A phenylalanine on one of the target's loops offers a binder a broad, oily ring to gather around, right beside a negatively charged glutamate. It belongs to a bacterial protein containing a colicin D immunity protein domain, and the design set against it was an 83-residue minibinder.

Target sequence: MSLEKEIKEEFIKGLKLIVKQGYNPEIATKYAFDFYLKNKITDKILYEVVEDIMIIDSGPEFILTEKELITLVKEKLNINISSVID

Starting binder: SERRREIYKAFVREALFPAVSEVLRANGLPPPDKPPASPEEEGGEYGYPIALTPSLSEQLQAAHQRVRREVLVDPAYLERVRQ

Computed backbone of the complex, before any changes:
Amino acid sequence: MSLEKEIKEEFIKGLKLIVKQGYNPEIATKYAFDFYLKNKITDKILYEVVEDIMIIDSGPEFILTEKELITLVKEKLNINISSVID
Amino acid sequence: SERRREIYKAFVREALFPAVSEVLRANGLPPPDKPPASPEEEGGEYGYPIALTPSLSEQLQAAHQRVRREVLVDPAYLERVRQ
Repeated sequence: MSLEKEIKEEFIKGLKLIVKQGYNPEIATKYAFDFYLKNKITDKILYEVVEDIMIIDSGPEFILTEKELITLVKEKLNINISSVID
Repeated sequence: SERRREIYKAFVREALFPAVSEVLRANGLPPPDKPPASPEEEGGEYGYPIALTPSLSEQLQAAHQRVRREVLVDPAYLERVRQ
């Protein structure tokens, strides 16, 4: 498994936990910034997603609902982070 | 979105990078010469080239939260960046 794939999978794993535990924009923002600081992100698309998430607690122009976050990750990374399966 | 990205670039240049640099200096670490690479830059490593300790991570989180709340929530700042 490539390092880029491992970093992406780790990010997704943390996002899934955040959604599962009850989505909180501040927790998601802090998680994304911590991830940004700890990892050398070389995947352009992953980097864009991490940047989009690390400001979502910053007011009405940046806030994402849980649905919008799930949609962002599905559209950009082709991954479903929802905890709900029907 | 393109709009959020342009605002974020200005925010990084004007608030976040200075705040991160201040935290690094306060901890005896050399601050980087310039803000992190944009996503548009090919093949680069994005982010800050720093070795984190739990204490440094906490300080950086606090700085990030502070500048987000002071700058990105401020309608006057957002209007200025749009020009």

All the complexes described here were modelled, so both the structures and the binding outcomes are predictions and none is a measurement.

That phenylalanine is F62. At the start, the binder's first helix lay against it and against target E51, M54 and I55. A long binder loop ran past target Y47, T42, I41 and Y36, and the second helix covered the target's stretch from E26 to L37 before reaching back toward F62. A script picked the substitutions, making each one on the running best.

The first candidate carried L60R, and predicted affinity fell sharply. In the binder's second helix, L60 had rested against target L37, a pairing of two hydrophobic side chains. With arginine there, the binder could not be placed on the target with confidence, so no new contacts can be described. A long, charged side chain was probably a poor match for this nonpolar spot.

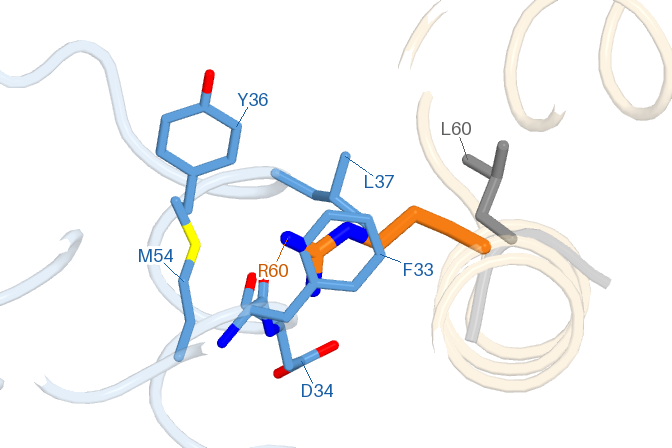
L60R near target F33, D34, Y36, L37 and M54, with the variant overlaid on the earlier pose, the old side chain in gray, the new one in orange and target residues in blue. Dashes in these pictures mark polar contacts in a single prediction; the description keeps to bonds found in a majority of the models.

With Y46D, in the binder's long loop, the modelled interaction stayed about as strong as before. The tyrosine had lain against target I41, T42 and Y47, whereas the aspartate formed a salt bridge with target K40. Binder E40 also paired with target K44, and two loop prolines found new packing. These gains may have offset the loss of the ring. The starting design remained the running best.

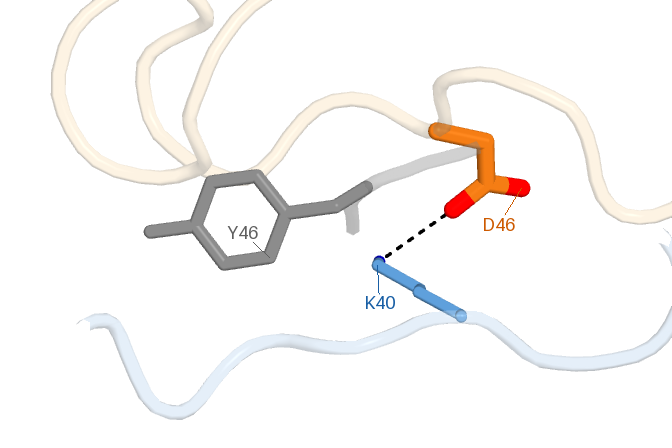
Y46D and target K40, with the old binder overlaid on the new pose.

E40G also left predicted affinity essentially unchanged. In the running best, this loop glutamate had no lasting contact with the target, and the glycine made none either. Removing the side chain apparently cost little, and the added flexibility brought no evident benefit.

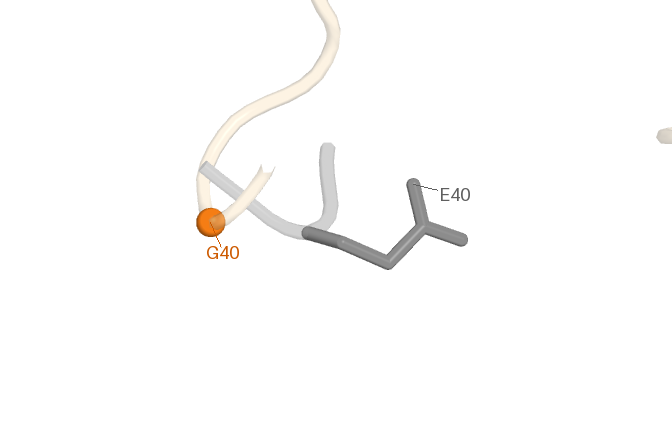
E40G, with the old binder overlaid on the new pose and no target residue near enough to draw.

Next came H64Q, which weakened the modelled interaction. From the binder's second helix, H64 had pressed against target F33 and M54. Glutamine can mimic some of histidine's hydrogen bonding, but it has no flat ring to set against an aromatic group and a methionine. That may explain the loss, although the variant's placement was too uncertain to show what the glutamine did.

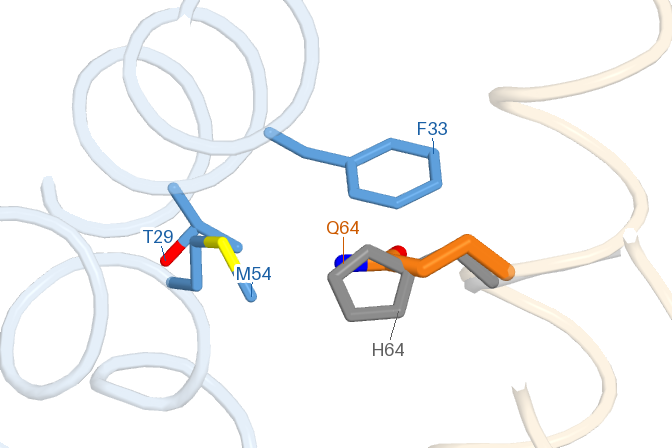
H64Q beside target T29, F33 and M54.

Predicted affinity rose with P49G. The proline, in the binder's loop, had made no consistent contact, but the glycine formed backbone-to-backbone hydrogen bonds with target L37 and N39. Its neighbor, binder Y48, gained a similar bond with target Y36. Proline lacks a backbone NH and restricts the chain, so glycine probably allowed the loop to settle along the target's backbone. Although binder Q65 lost a hydrogen bond to target E26, this candidate became the running best.

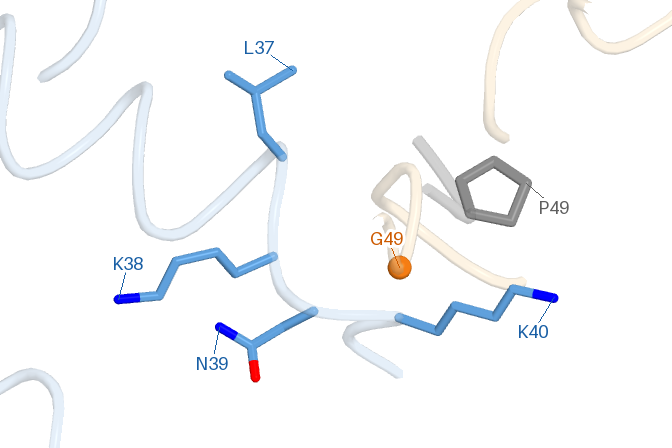
P49G beside target L37, K38, N39 and K40, with the old binder overlaid on the new pose.

L52I, a little further along the loop, made no real difference to the modelled interaction. Leucine and isoleucine both nestled against target L37 and K38. They are equally large and similarly hydrophobic, and the site seemed indifferent to where the side chain branched. The leucine stayed.

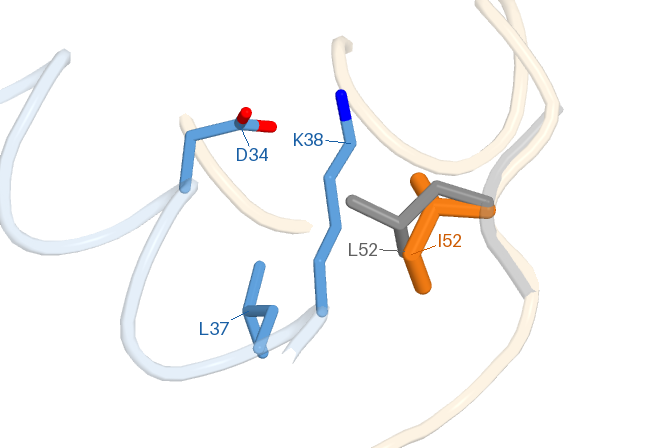
L52I beside target D34, L37 and K38.

For P36I, predicted affinity held roughly level. In the running best, this loop proline leaned on target Y36, while the isoleucine only grazed it. Binder P39 picked up a contact with target K44. Loosening the contact with that tyrosine seemed to matter little, and the substitution was not kept.

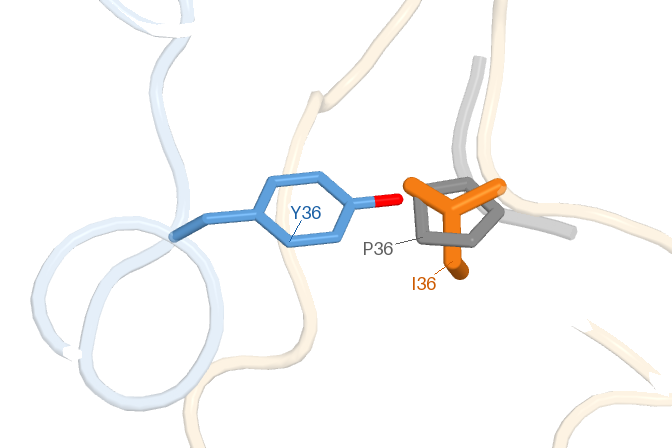
P36I beside target Y36.

Y8F, in the binder's first helix, strengthened the modelled interaction. Both rings sat against target E51, M54 and I55, and they differ only by tyrosine's hydroxyl. That group had no hydrogen bond to the target, so removing it may have spared the cost of tucking a polar group against methionine and isoleucine. Elsewhere, binder R3 gained a salt bridge with target E61, and binder V73 met target S58. The running best now carried P49G and Y8F.

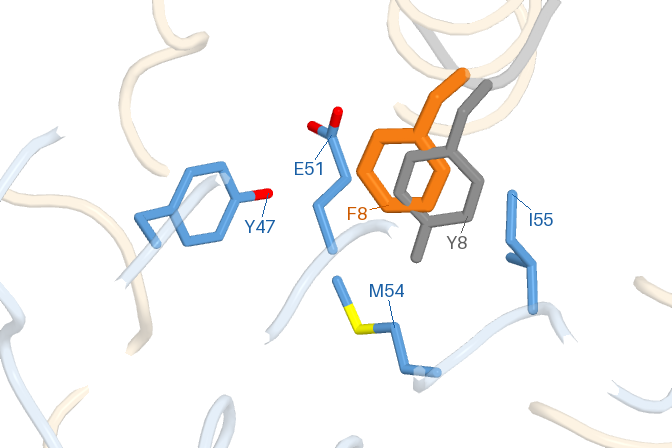
Y8F beside target Y47, E51, M54 and I55.

Enlarging the same ring with F8W made predicted affinity fall. Tryptophan retained the packing against target E51, M54 and I55 and added hydrogen bonds to target Y47 and E51. However, binder H64 lost touch with target M54, binder V73 left target S58, and the salt bridge from binder R5 to target D52 disappeared. The bulkier ring may have nudged its surroundings out of place, costing more than its hydrogen bonds supplied. Phenylalanine was retained.

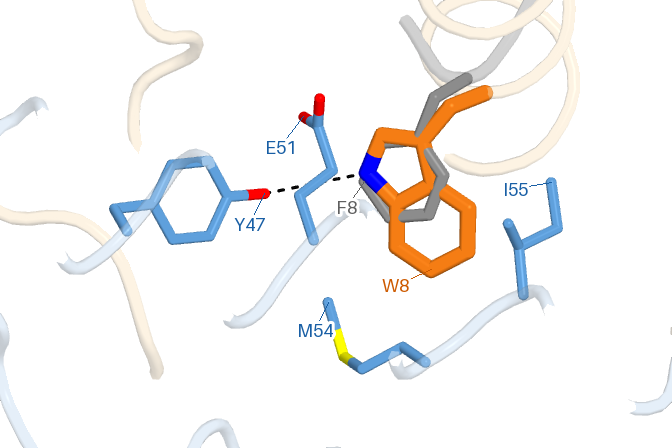
F8W beside target Y47, E51, M54 and I55.

The modelled interaction became much weaker with H64E. Where the histidine had touched both target F33 and M54, glutamate reached only F33, and binder I7 and L72 lost their packing on target F62 and I55, respectively. A negative charge is costly to bury against nonpolar groups. Together with H64Q, this suggests that the position benefits from a ring, and that a charged replacement suits it especially poorly.

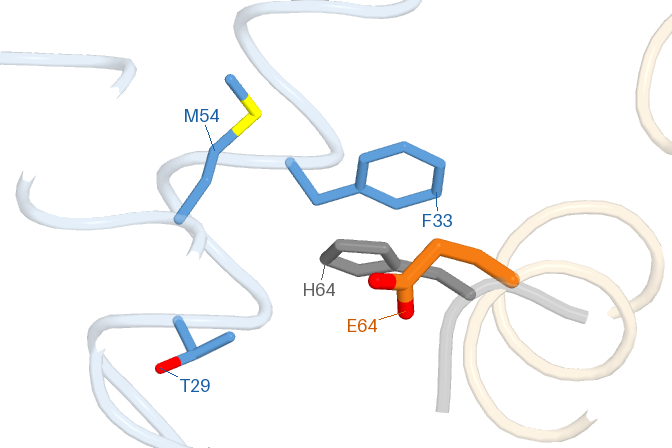
H64E beside target T29, F33 and M54.

Y46L lowered predicted affinity. By now, the binder's Y46 lay against target I41, T42, K44 and Y47 and shared a backbone hydrogen bond with I41. Leucine preserved most of this but lost T42, and binder Y48 lost its backbone bond to target Y36. Leucine may have covered less surface without offering anything like the salt bridge that aspartate had made. The comparison is imperfect, though, because Y46D was tested before P49G changed the loop.

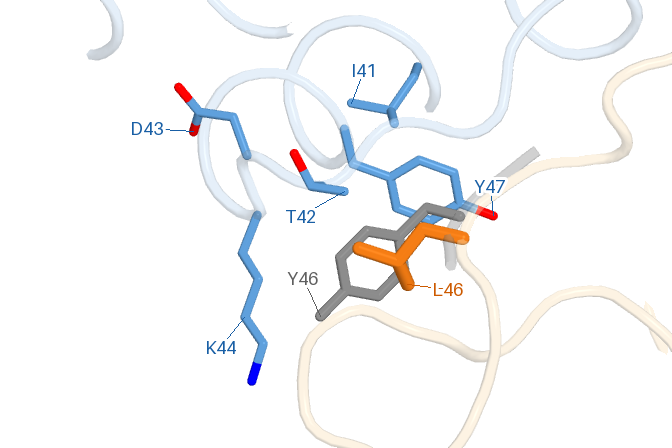
Y46L beside target I41, T42, D43, K44 and Y47.

A steep drop in predicted affinity followed Y48M. Like the tyrosine, the methionine in this loop position packed against target Y36 and L37 and made backbone hydrogen bonds with target Y36 and N39. Binder E45 lost its salt bridge to target K40, but the contacts hardly explain so large an effect. Possibly a rigid aromatic ring braced the loop in a way that flexible methionine could not.

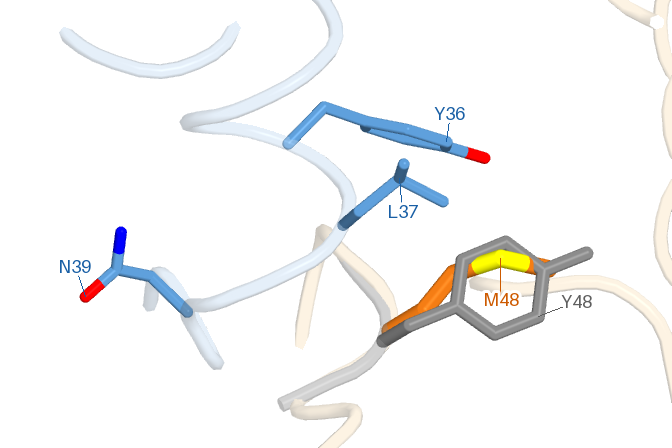
Y48M beside target Y36, L37 and N39.

The candidate with L60Y had a far weaker modelled interaction. Tyrosine kept the leucine's contact with target L37 and reached target F33 as well, so the loss was not a matter of missing contacts. Arginine and tyrosine are both larger and more polar than leucine, and their shared outcome suggests that this helix position needs a compact, hydrophobic side chain.

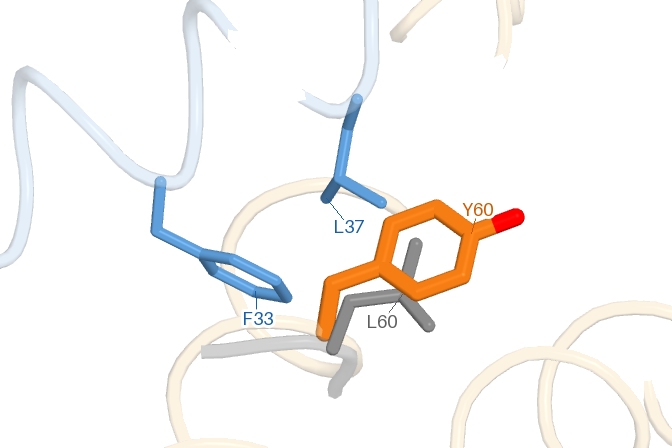
L60Y beside target F33 and L37.

Reversing a loop charge with E45R barely moved predicted affinity. The glutamate had formed a salt bridge with target K40, while the arginine lay against the same lysine and brought two positive charges together. Surface salt bridges are often worth little, and new contacts elsewhere, including binder R4 pairing with target D52, may have compensated. The running best did not change.

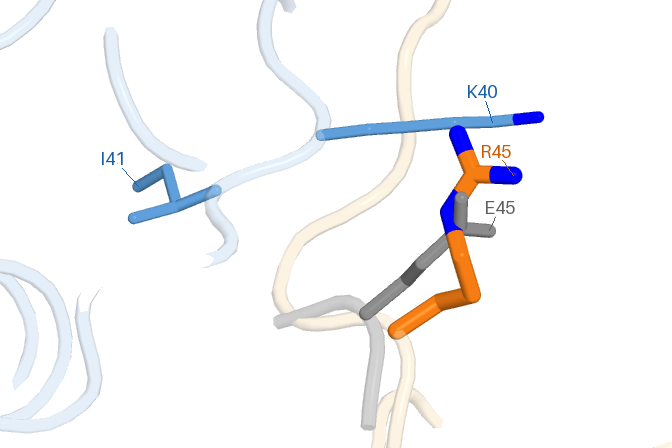
E45R beside target K40 and I41.

Q61S left the modelled interaction weaker. The glutamine, in the binder's second helix, had stretched along target K30 and hydrogen bonded to its backbone. Serine only brushed target K30 and F33. New hydrogen bonds from binder S57 to target K30 and from binder H64 to the backbone of target M54 apparently did not make up the difference. Serine was probably too short for the job.

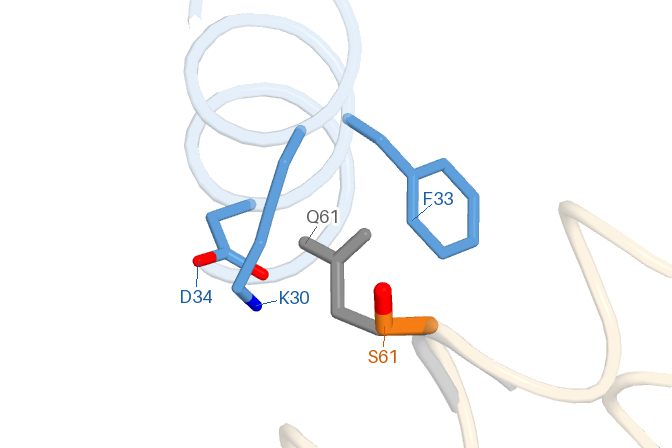
Q61S beside target K30, F33 and D34.

With R4L, predicted affinity climbed sharply. Near the start of the binder's first helix, the arginine had touched target F62 and hydrogen bonded to the backbone of target E61. Leucine packed against both residues, plausibly giving the phenylalanine a better nonpolar partner. The helix also appeared to shift: binder R5 left target E48 and E51 for I55 and F62, and binder R3 gave up its salt bridge with target E61. The gain came despite binder E6 moving close to the similarly charged target D52. This candidate took over as the running best.

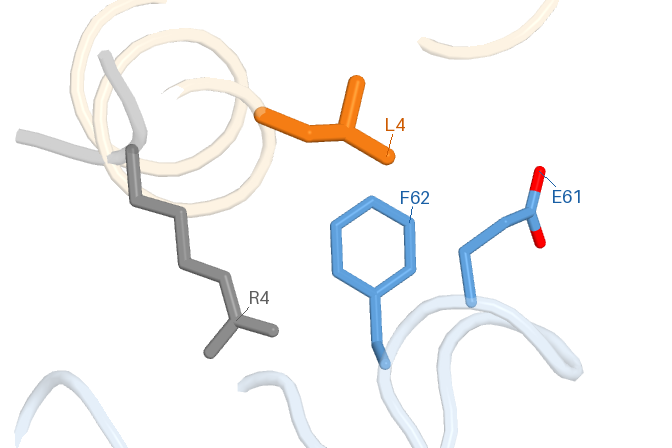
R4L beside target E61 and F62, with the old binder overlaid on the new pose.

E41H had little effect on the modelled interaction. Glutamate and histidine at this loop position each made only glancing contact with target K44, so the charge presumably contributed little. Binder I50 lost its contact with target L37, and the substitution was not carried forward.

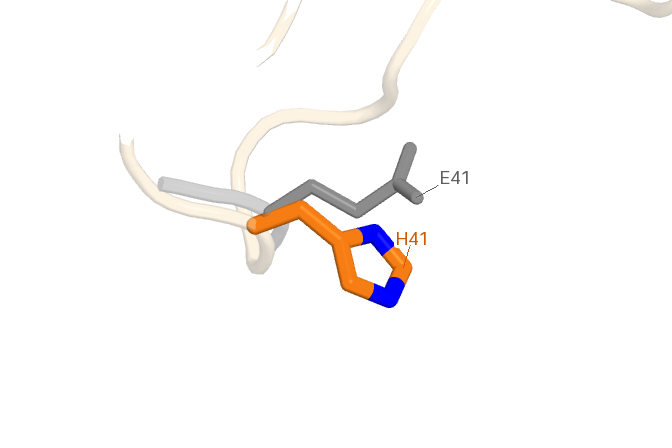
E41H, with no target residue near enough to draw.

The best design overall combined R4L, Y8F and P49G. Its predicted affinity was far higher than that of the starting binder, and its interface was modelled with confidence.

Final binder: SERLREIFKAFVREALFPAVSEVLRANGLPPPDKPPASPEEEGGEYGYGIALTPSLSEQLQAAHQRVRREVLVDPAYLERVRQ

In this complex, binder F8 lay against target I55, S58 and F62. Further along the first helix, binder K9 and R13 formed salt bridges with target D52 and E51, respectively, and binder L16 reached target F33.

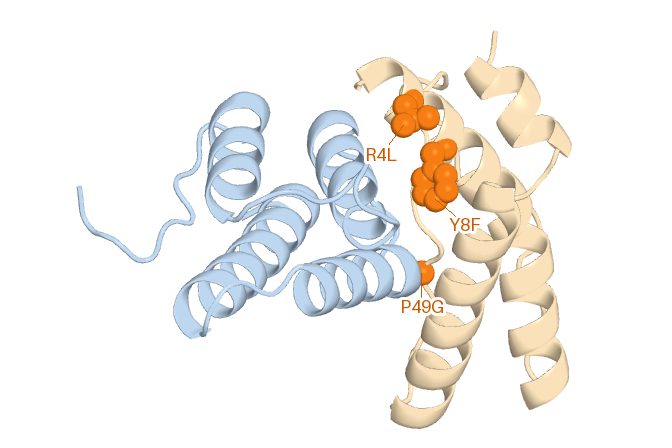
The whole final complex, with the target in pale blue, the binder in pale orange and the side chains that differ from the start as orange spheres.

For this target, the predictions favor hydrophobic cover over F62 and I55, supplied by leucine at binder position 4 and phenylalanine at position 8, where tyrosine and tryptophan did less well. Against target F33, L37, M54 and K30, they favor leucine at binder position 60, histidine at 64 and a polar side chain with glutamine's reach at 61. Along the target's stretch from Y36 to Y47, they favor a loop that can pair backbone with backbone, with glycine at binder position 49 and tyrosine at 48. At position 46, tyrosine did better than leucine, though aspartate was tolerated in the starting design.

Binder positions 36, 40, 41, 45 and 52 accepted the substitutions tried with little predicted change. The modelled outcomes argue against charge at binder positions 60 and 64, extra bulk at 8 and 60, a proline at 49, and giving up the rings at 48 and 64 or the longer side chain at 61.